Engineer: The target is a glutaredoxin from Alphaproteobacteria: MTDIKTAIKDLITTNDVVVYMRGTPNAPRCGFSATVVEIMKRVGAPYTAVNADENHDHWEALAEINDWPTMPQIFVKGEFIGGCDILREMYQSGELEQLLHDKGVTHTHGGHDHGHGGGCCGGH

The starting nanobody, numbered sequentially along its chain, is: QVQLVESGGGLVQPGGSLRLSCAASGFTLEDANMNWVRQPPGKGLEWVSDIWYEDDFKTYVDSVEGRFTIIRDNDKKMVYLQMTSLKTEDTAVYYCAKDGDGPYEDPGDHEGQGTQVTVSS

Structure prediction before any mutation:
């Protein structure tokens, strides 16, 4: 890789939700990462997980870019949202579901179709 | 200043049950996230479970989900791990751990002396 910052930008902009975490979704290495995985499960939003313990170059670059030295780190539509504490506060207040809705991210709590006629009725 | 004292370990057959206890002092338990971590023989620490202080939000590593339950009793200043359907791979020293103010460190940074669980037929 010629530039780690370019690789990170490509990842977070080509995937709707990216979660950098300790460990993996099936085997998180800390309770903060496990909490983020559980929140994402509850809102029903697909995400790309990156195991920061196996991607130290990403971890070091993100610590500098975001001024945020710890994991997890969550991105929605290329925007850094924060870590575990922020995501949990947004979940508890309903702001996370509103953010996902506003950015057009698929999730189980806000799948409204704004199309011109709906599926079974045909066009406009 | 934080003190965590684990107990309740022992020798148990596969399929058996144990309840681990963690006596907590030196901090306000109801304001803290609490964890169980374990160290299998000859291996590093493995995170097991977490309970969040505000709403009893609970998480588990996949290998123990459905078999272990983390419990907090703020009045008694106790954290428990109820273990059922124990397997030989659950053999480890189990530690209760308090998370710090931020996510800088592994769950075991504020752990006690541990309690040995041995699952053997």
């Amino acid at each position: 890789m010629t530039d780690i910052k370019t690789a990170i930008k490509d990842l977070i902009t080509t995937n709707d939700v990216v979660v950098y975490m300790r460990g993996t979704p099936n085997a998180p290495r800390c309770g903060f990462s496990a909490t983020v995985v559980e929140i994402m499960k509850r809102v029903g939003a697909p995400y790309t997980a990156v195991n920061a313990d196996e991607n130290h170059d990403h971890w070091e670059a993100l610590a500098e870019i975001n001024d945020w030295p710890t994991m997890p780190q969550i991105f929605v539509k290329g925007e850094f949202i924060g870590g575990c504490d922020i995501l949990r506060e947004m979940y508890q207040s309903g702001e996370l579901e509103q953010l996902l809705h506003d950015k057009g991210v698929t999730h189980t709590h806000g799948g409204h179709d704004h199309g011109h006629g709906g599926g079974c009725c045909g066009g406009h | 200043q934080v003190q965590l004292v684990e107990s309740g370990g022992g020798l148990v057959q596969p399929g058996g049950s144990l309840r681990l206890s963690c006596a907590a002092s030196g901090f306000t338990l109801e304001d803290a996230n609490m964890n169980w971590v374990r160290q299998p023989p000859g291996k590093g620490l493995e995170w097991v479970s977490d309970i969040w202080y505000e709403d009893d939000f609970k998480t588990y590593v996949d290998s123990v989900e459905g078999r272990f339950t983390i419990i907090r009793d703020n009045d008694k200043k106790m954290v428990y791990l109820q273990m059922t359907s124990l397997k030989t791979e659950d053999t480890a020293v189990y530690y209760c751990a308090k998370d710090g103010d931020g996510p800088y460190e592994d769950p075991g940074d504020h752990e006690g002396q541990g309690t040995q669980v041995t699952v053997s037929s």

Analyst: All structures and outcomes here are computed predictions, not measurements, and real binding may differ.

Engineer: The first round pairs N35Y with F57H in the binder. What happens?

Analyst: The modelled interaction gets weaker, so the starting design remains the incumbent. Binder Asn35 grazes target Gly31, while Phe57 rests against the target's helical Thr35, Glu38 and Arg42. The variant cannot be placed reliably, so its contacts explain nothing, and neither substitution can be blamed alone.

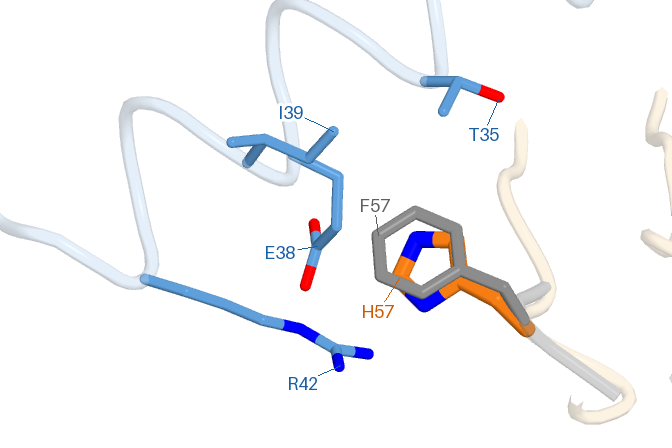
F57H near target Thr35, Glu38, Ile39 and Arg42, with the variant overlaid on the earlier pose (old side chain gray, new orange, target blue). Here and below, any dashes link polar atoms that lie close in one sampled model; the text counts only contacts that most of the models share.

Engineer: What about G108F, in the binder's CDR3 loop?

Analyst: It is predicted to be advantageous and is kept. The glycine has no stable contact, and the phenylalanine only brushes target Arg29 and Cys30. However, binder Tyr104 gains backbone hydrogen bonds to target Arg22 and Arg29 and settles against His56, so the benefit may come from repositioning the loop.

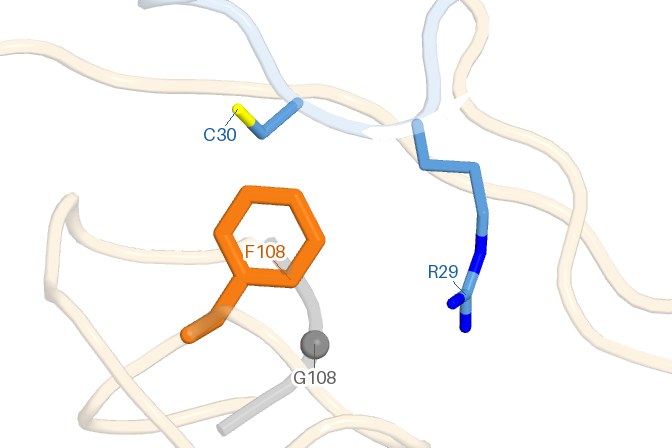
G108F beside target Arg29 and Cys30, with the old binder overlaid on the new pose.

Engineer: And F57W, in CDR2?

Analyst: The modelled interaction gets stronger, making this the incumbent. Tryptophan keeps the contacts with target Thr35 and Arg42, reaches Ile39, Arg88 and Tyr91, and hydrogen bonds to Thr35. The larger ring's coverage of these helices apparently outweighs the loss of backbone bonds from binder Tyr104 and Glu105 to target Arg29.

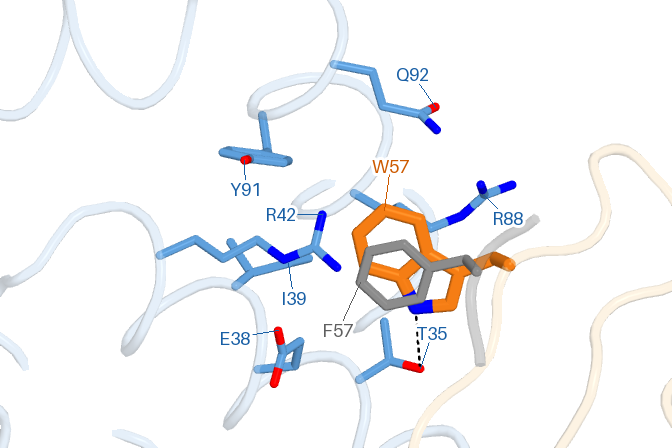
F57W among target Thr35, Glu38, Ile39, Arg42, Arg88, Tyr91 and Gln92.

Engineer: How do N33A in CDR1 and W52H in CDR2 fare together?

Analyst: The pair is predicted to be advantageous, and both carry forward. Alanine sits against target Phe32, which asparagine only skimmed. Histidine keeps target Phe32 and Thr35, gives up Cys84 and Arg88, and hydrogen bonds to Thr35.

Elsewhere, new hydrogen bonds join binder Asn35 to the target's Gly31 backbone, binder Tyr104 to target Glu60, and the binder's Glu105 backbone to target Arg29. Binder Glu54 loses its salt bridge to target Arg88. Smaller side chains may fit better around Phe32, but the credit cannot be divided.

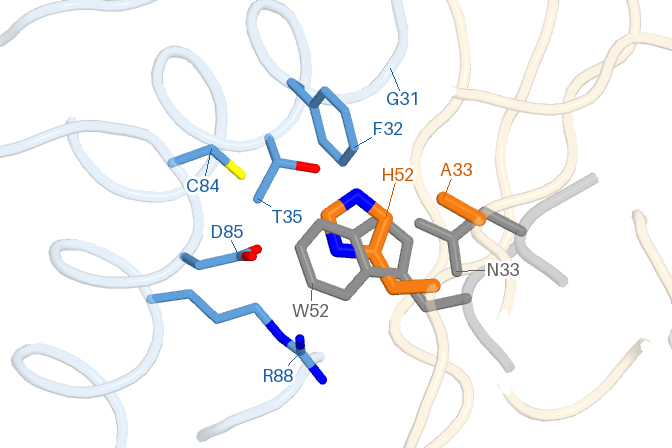
W52H and N33A with target Gly31, Phe32, Thr35, Cys84, Asp85 and Arg88.

Engineer: What does G100E do in CDR3?

Analyst: It makes the modelled interaction much weaker. Glycine lightly touches target Phe32, whereas glutamate finds no steady partner. Binder Trp57 and Thr59 lose their packing against target Thr35, and binder Pro103 loses its backbone bond to target Arg22. The loop may need glycine's small size or flexibility.

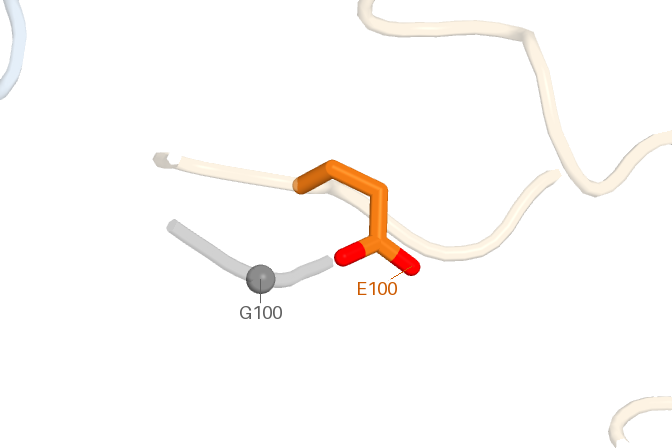
G100E, with no target residue close enough to draw.

Engineer: Suppose T59V, at the edge of CDR2, comes with Y104Q in CDR3?

Analyst: That is predicted to be damaging. Valine, lacking threonine's hydroxyl, keeps target Ala34 but loses Thr35 and Glu38. Glutamine retains the backbone bond to target Arg22, but not tyrosine's packing against His56 and Trp59 or its hydrogen bond to Glu60. Either substitution could be responsible.

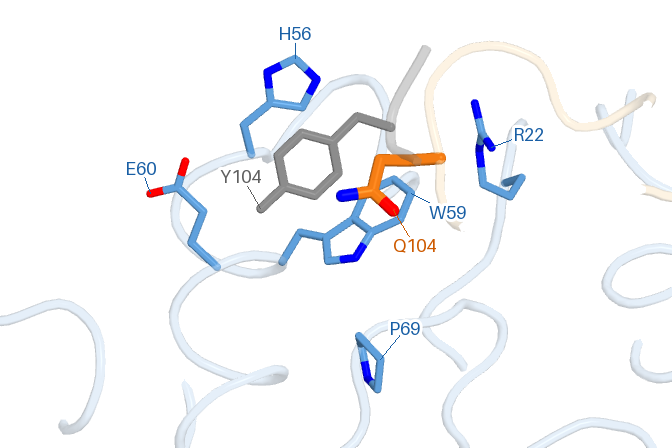
Y104Q with target Arg22, His56, Trp59, Glu60 and Pro69.

Engineer: How about D55L, in CDR2?

Analyst: The modelled interaction becomes far weaker. Aspartate forms a salt bridge with target Arg88, while leucine merely lies against Arg88 and Gln92. Binder Trp57 also loses Arg88, and His52 loses its hydrogen bond to target Thr35. The charge pair probably helps organize this patch.

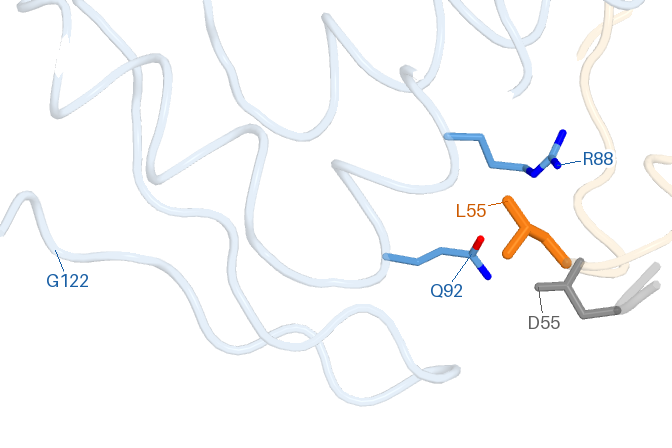
D55L with target Arg88, Gln92 and Gly122.

Engineer: And Y104T by itself?

Analyst: It is predicted to be damaging, so the incumbent stays. The backbone bond to target Arg22 survives, but the contacts with His56, Trp59 and Glu60 disappear. Threonine seems too short to reach that helix as the tyrosine ring does.

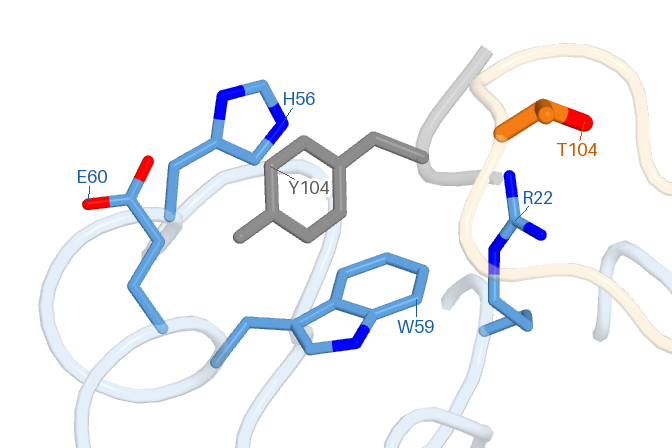
Y104T with target Arg22, His56, Trp59 and Glu60.

Engineer: Further along CDR3, what comes of P107L?

Analyst: A weaker modelled interaction. Leucine presses against target Arg22, Arg29 and Cys30, which proline scarcely reaches, yet binder Pro103 and Glu105 lose their backbone bonds to Arg22 and Arg29, respectively. Proline's rigidity may matter more than the added packing.

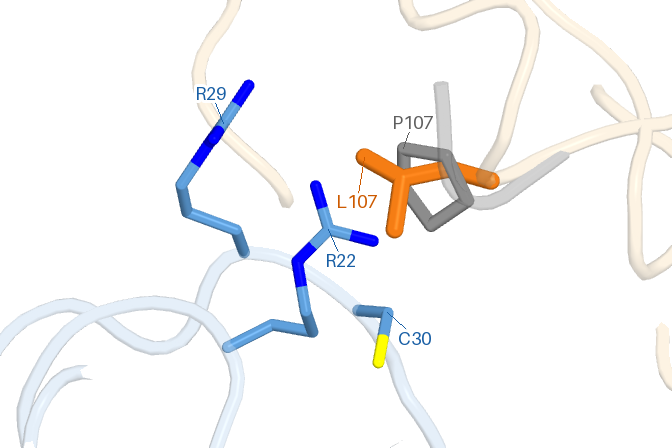
P107L with target Arg22, Arg29 and Cys30.

Engineer: What about D99N, near the start of that loop?

Analyst: The substitution is predicted to be damaging. Asparagine meets target Phe32 more fully than aspartate does, but binder Pro103 and Tyr104 lose their backbone bonds to target Arg22, and binder Asn35 loses its bond to target Gly31. Since the size hardly changes, the charge may be supporting the loop's shape.

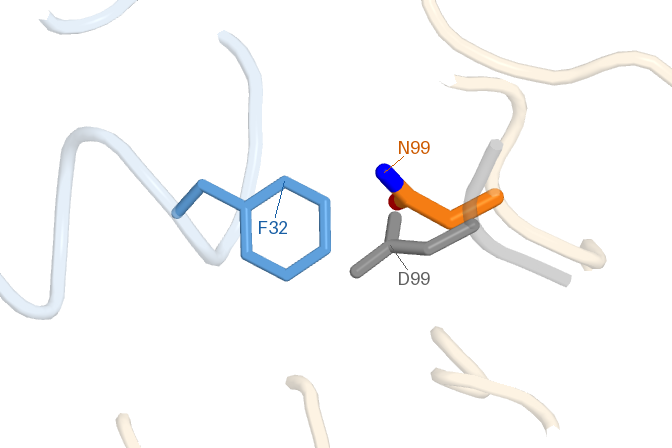
D99N beside target Phe32.

Engineer: The next round is D50T, at the base of CDR2. How does it compare?

Analyst: The modelled interaction gets stronger, and this becomes the incumbent. Both side chains lie against target Gly31. Binder Thr59 gains a hydrogen bond to target Thr35, while binder Asn35 loses its bond to Gly31 and Phe108 loses its packing against target Cys30. A neutral residue may be easier to bury here, though the contacts don't settle it.

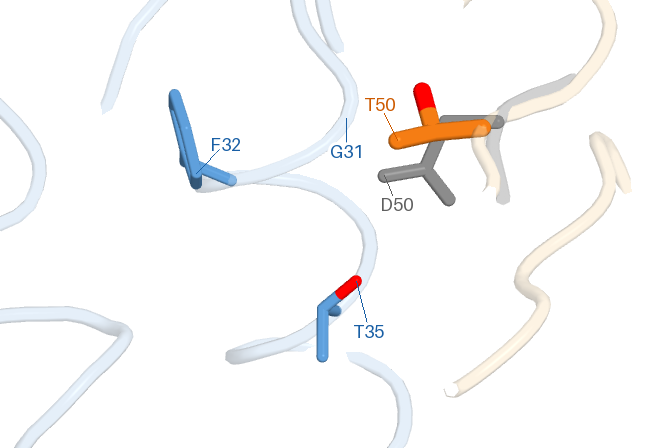
D50T with target Gly31, Phe32 and Thr35.

Engineer: What does Y104S do to this incumbent?

Analyst: It is predicted to be severely damaging. Tyrosine lies against target His56, Trp59 and Glu60 and hydrogen bonds to Glu60, whereas serine makes no lasting contact. As with glutamine and threonine, the missing ring is the likely cost.

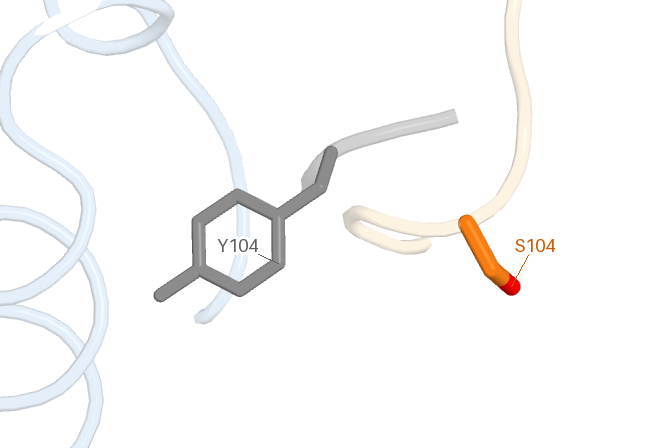
Y104S, with the old binder overlaid on the new pose and no target residue close enough to draw.

Engineer: And D99M?

Analyst: The modelled interaction gets much weaker. Methionine fits against target Cys30 and Phe32, where aspartate only grazes Phe32, but binder Tyr104 loses its hydrogen bond to target Glu60. Extra local contact again seems to disturb the loop further along.

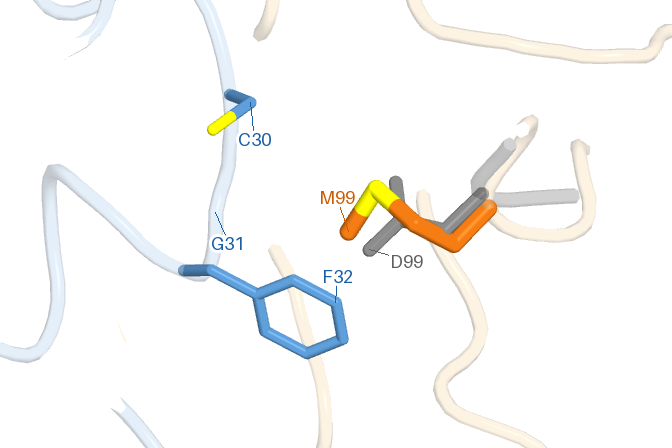
D99M with target Cys30, Gly31 and Phe32.

Engineer: How does D99W fare?

Analyst: It is predicted to be highly damaging. Tryptophan contacts target Cys30 instead of Phe32. Binder Gly102 loses its backbone bond to target Arg22, and binder Tyr104 and Thr59 come away from target Trp59 and Ala34, respectively. All three replacements remove the charge and the bulkier ones fare worse, suggesting that both charge and size matter.

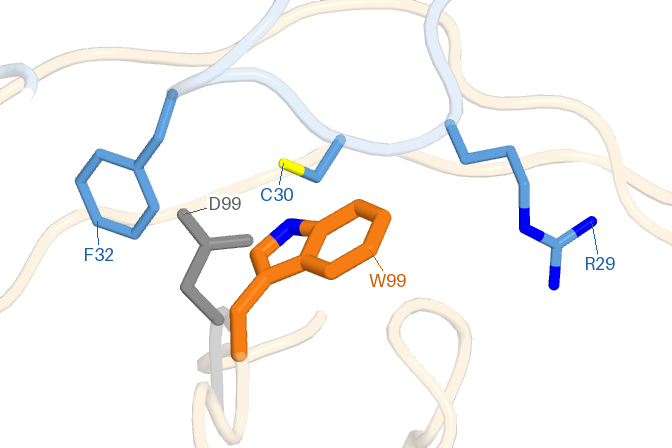
D99W with target Arg29, Cys30 and Phe32.

Engineer: Back in CDR2, what about H52R with W57F?

Analyst: Together they make the modelled interaction far weaker. Arginine keeps target Phe32 and gains a salt bridge to Asp85, but forfeits histidine's hydrogen bonds to Thr35 and Arg88. Phenylalanine keeps target Thr35, Glu38 and Arg42, but loses Ile39, Arg88, Tyr91, Gln92 and the hydrogen bond to Glu38. The new charge pair apparently cannot compensate, though the substitutions' separate effects are unresolved.

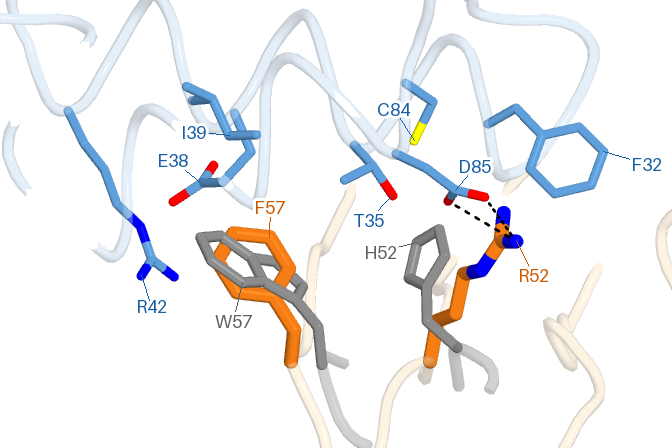
W57F and H52R with target Phe32, Thr35, Glu38, Ile39, Arg42, Cys84 and Asp85.

Engineer: Which design is best overall?

Analyst: The one carrying N33A, D50T, W52H, F57W and G108F, whose modelled interaction is far stronger than at the start: QVQLVESGGGLVQPGGSLRLSCAASGFTLEDAAMNWVRQPPGKGLEWVSTIHYEDDWKTYVDSVEGRFTIIRDNDKKMVYLQMTSLKTEDTAVYYCAKDGDGPYEDPFDHEGQGTQVTVSS

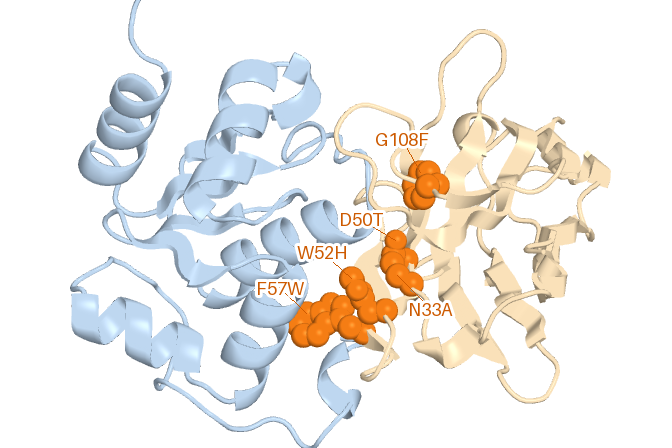
The final complex, with the target pale blue, the binder pale orange and the substituted side chains as orange spheres.

Engineer: So what does this target want from a binder?

Analyst: The predictions favor large aromatics that can also hydrogen bond: binder Trp57 spanning the target helices around Thr35 and Arg88, and binder Tyr104 against target His56, Trp59 and Glu60. Around target Gly31 and Phe32 they favor more compact residues, namely binder Thr50 and the Ala33 and His52 pair. They also favor an acid at binder position 55 facing target Arg88 and, less certainly, a hydroxyl at binder position 59 for target Thr35 and Glu38.

In CDR3, they favor Asp99, Gly100, Pro107 and Phe108, which touch little but probably shape the backbone that meets target Arg22. They argue against shrinking the aromatic anchors, removing the charge from binder Asp55 or Asp99, and adding local packing at the expense of the loop's hydrogen bonds.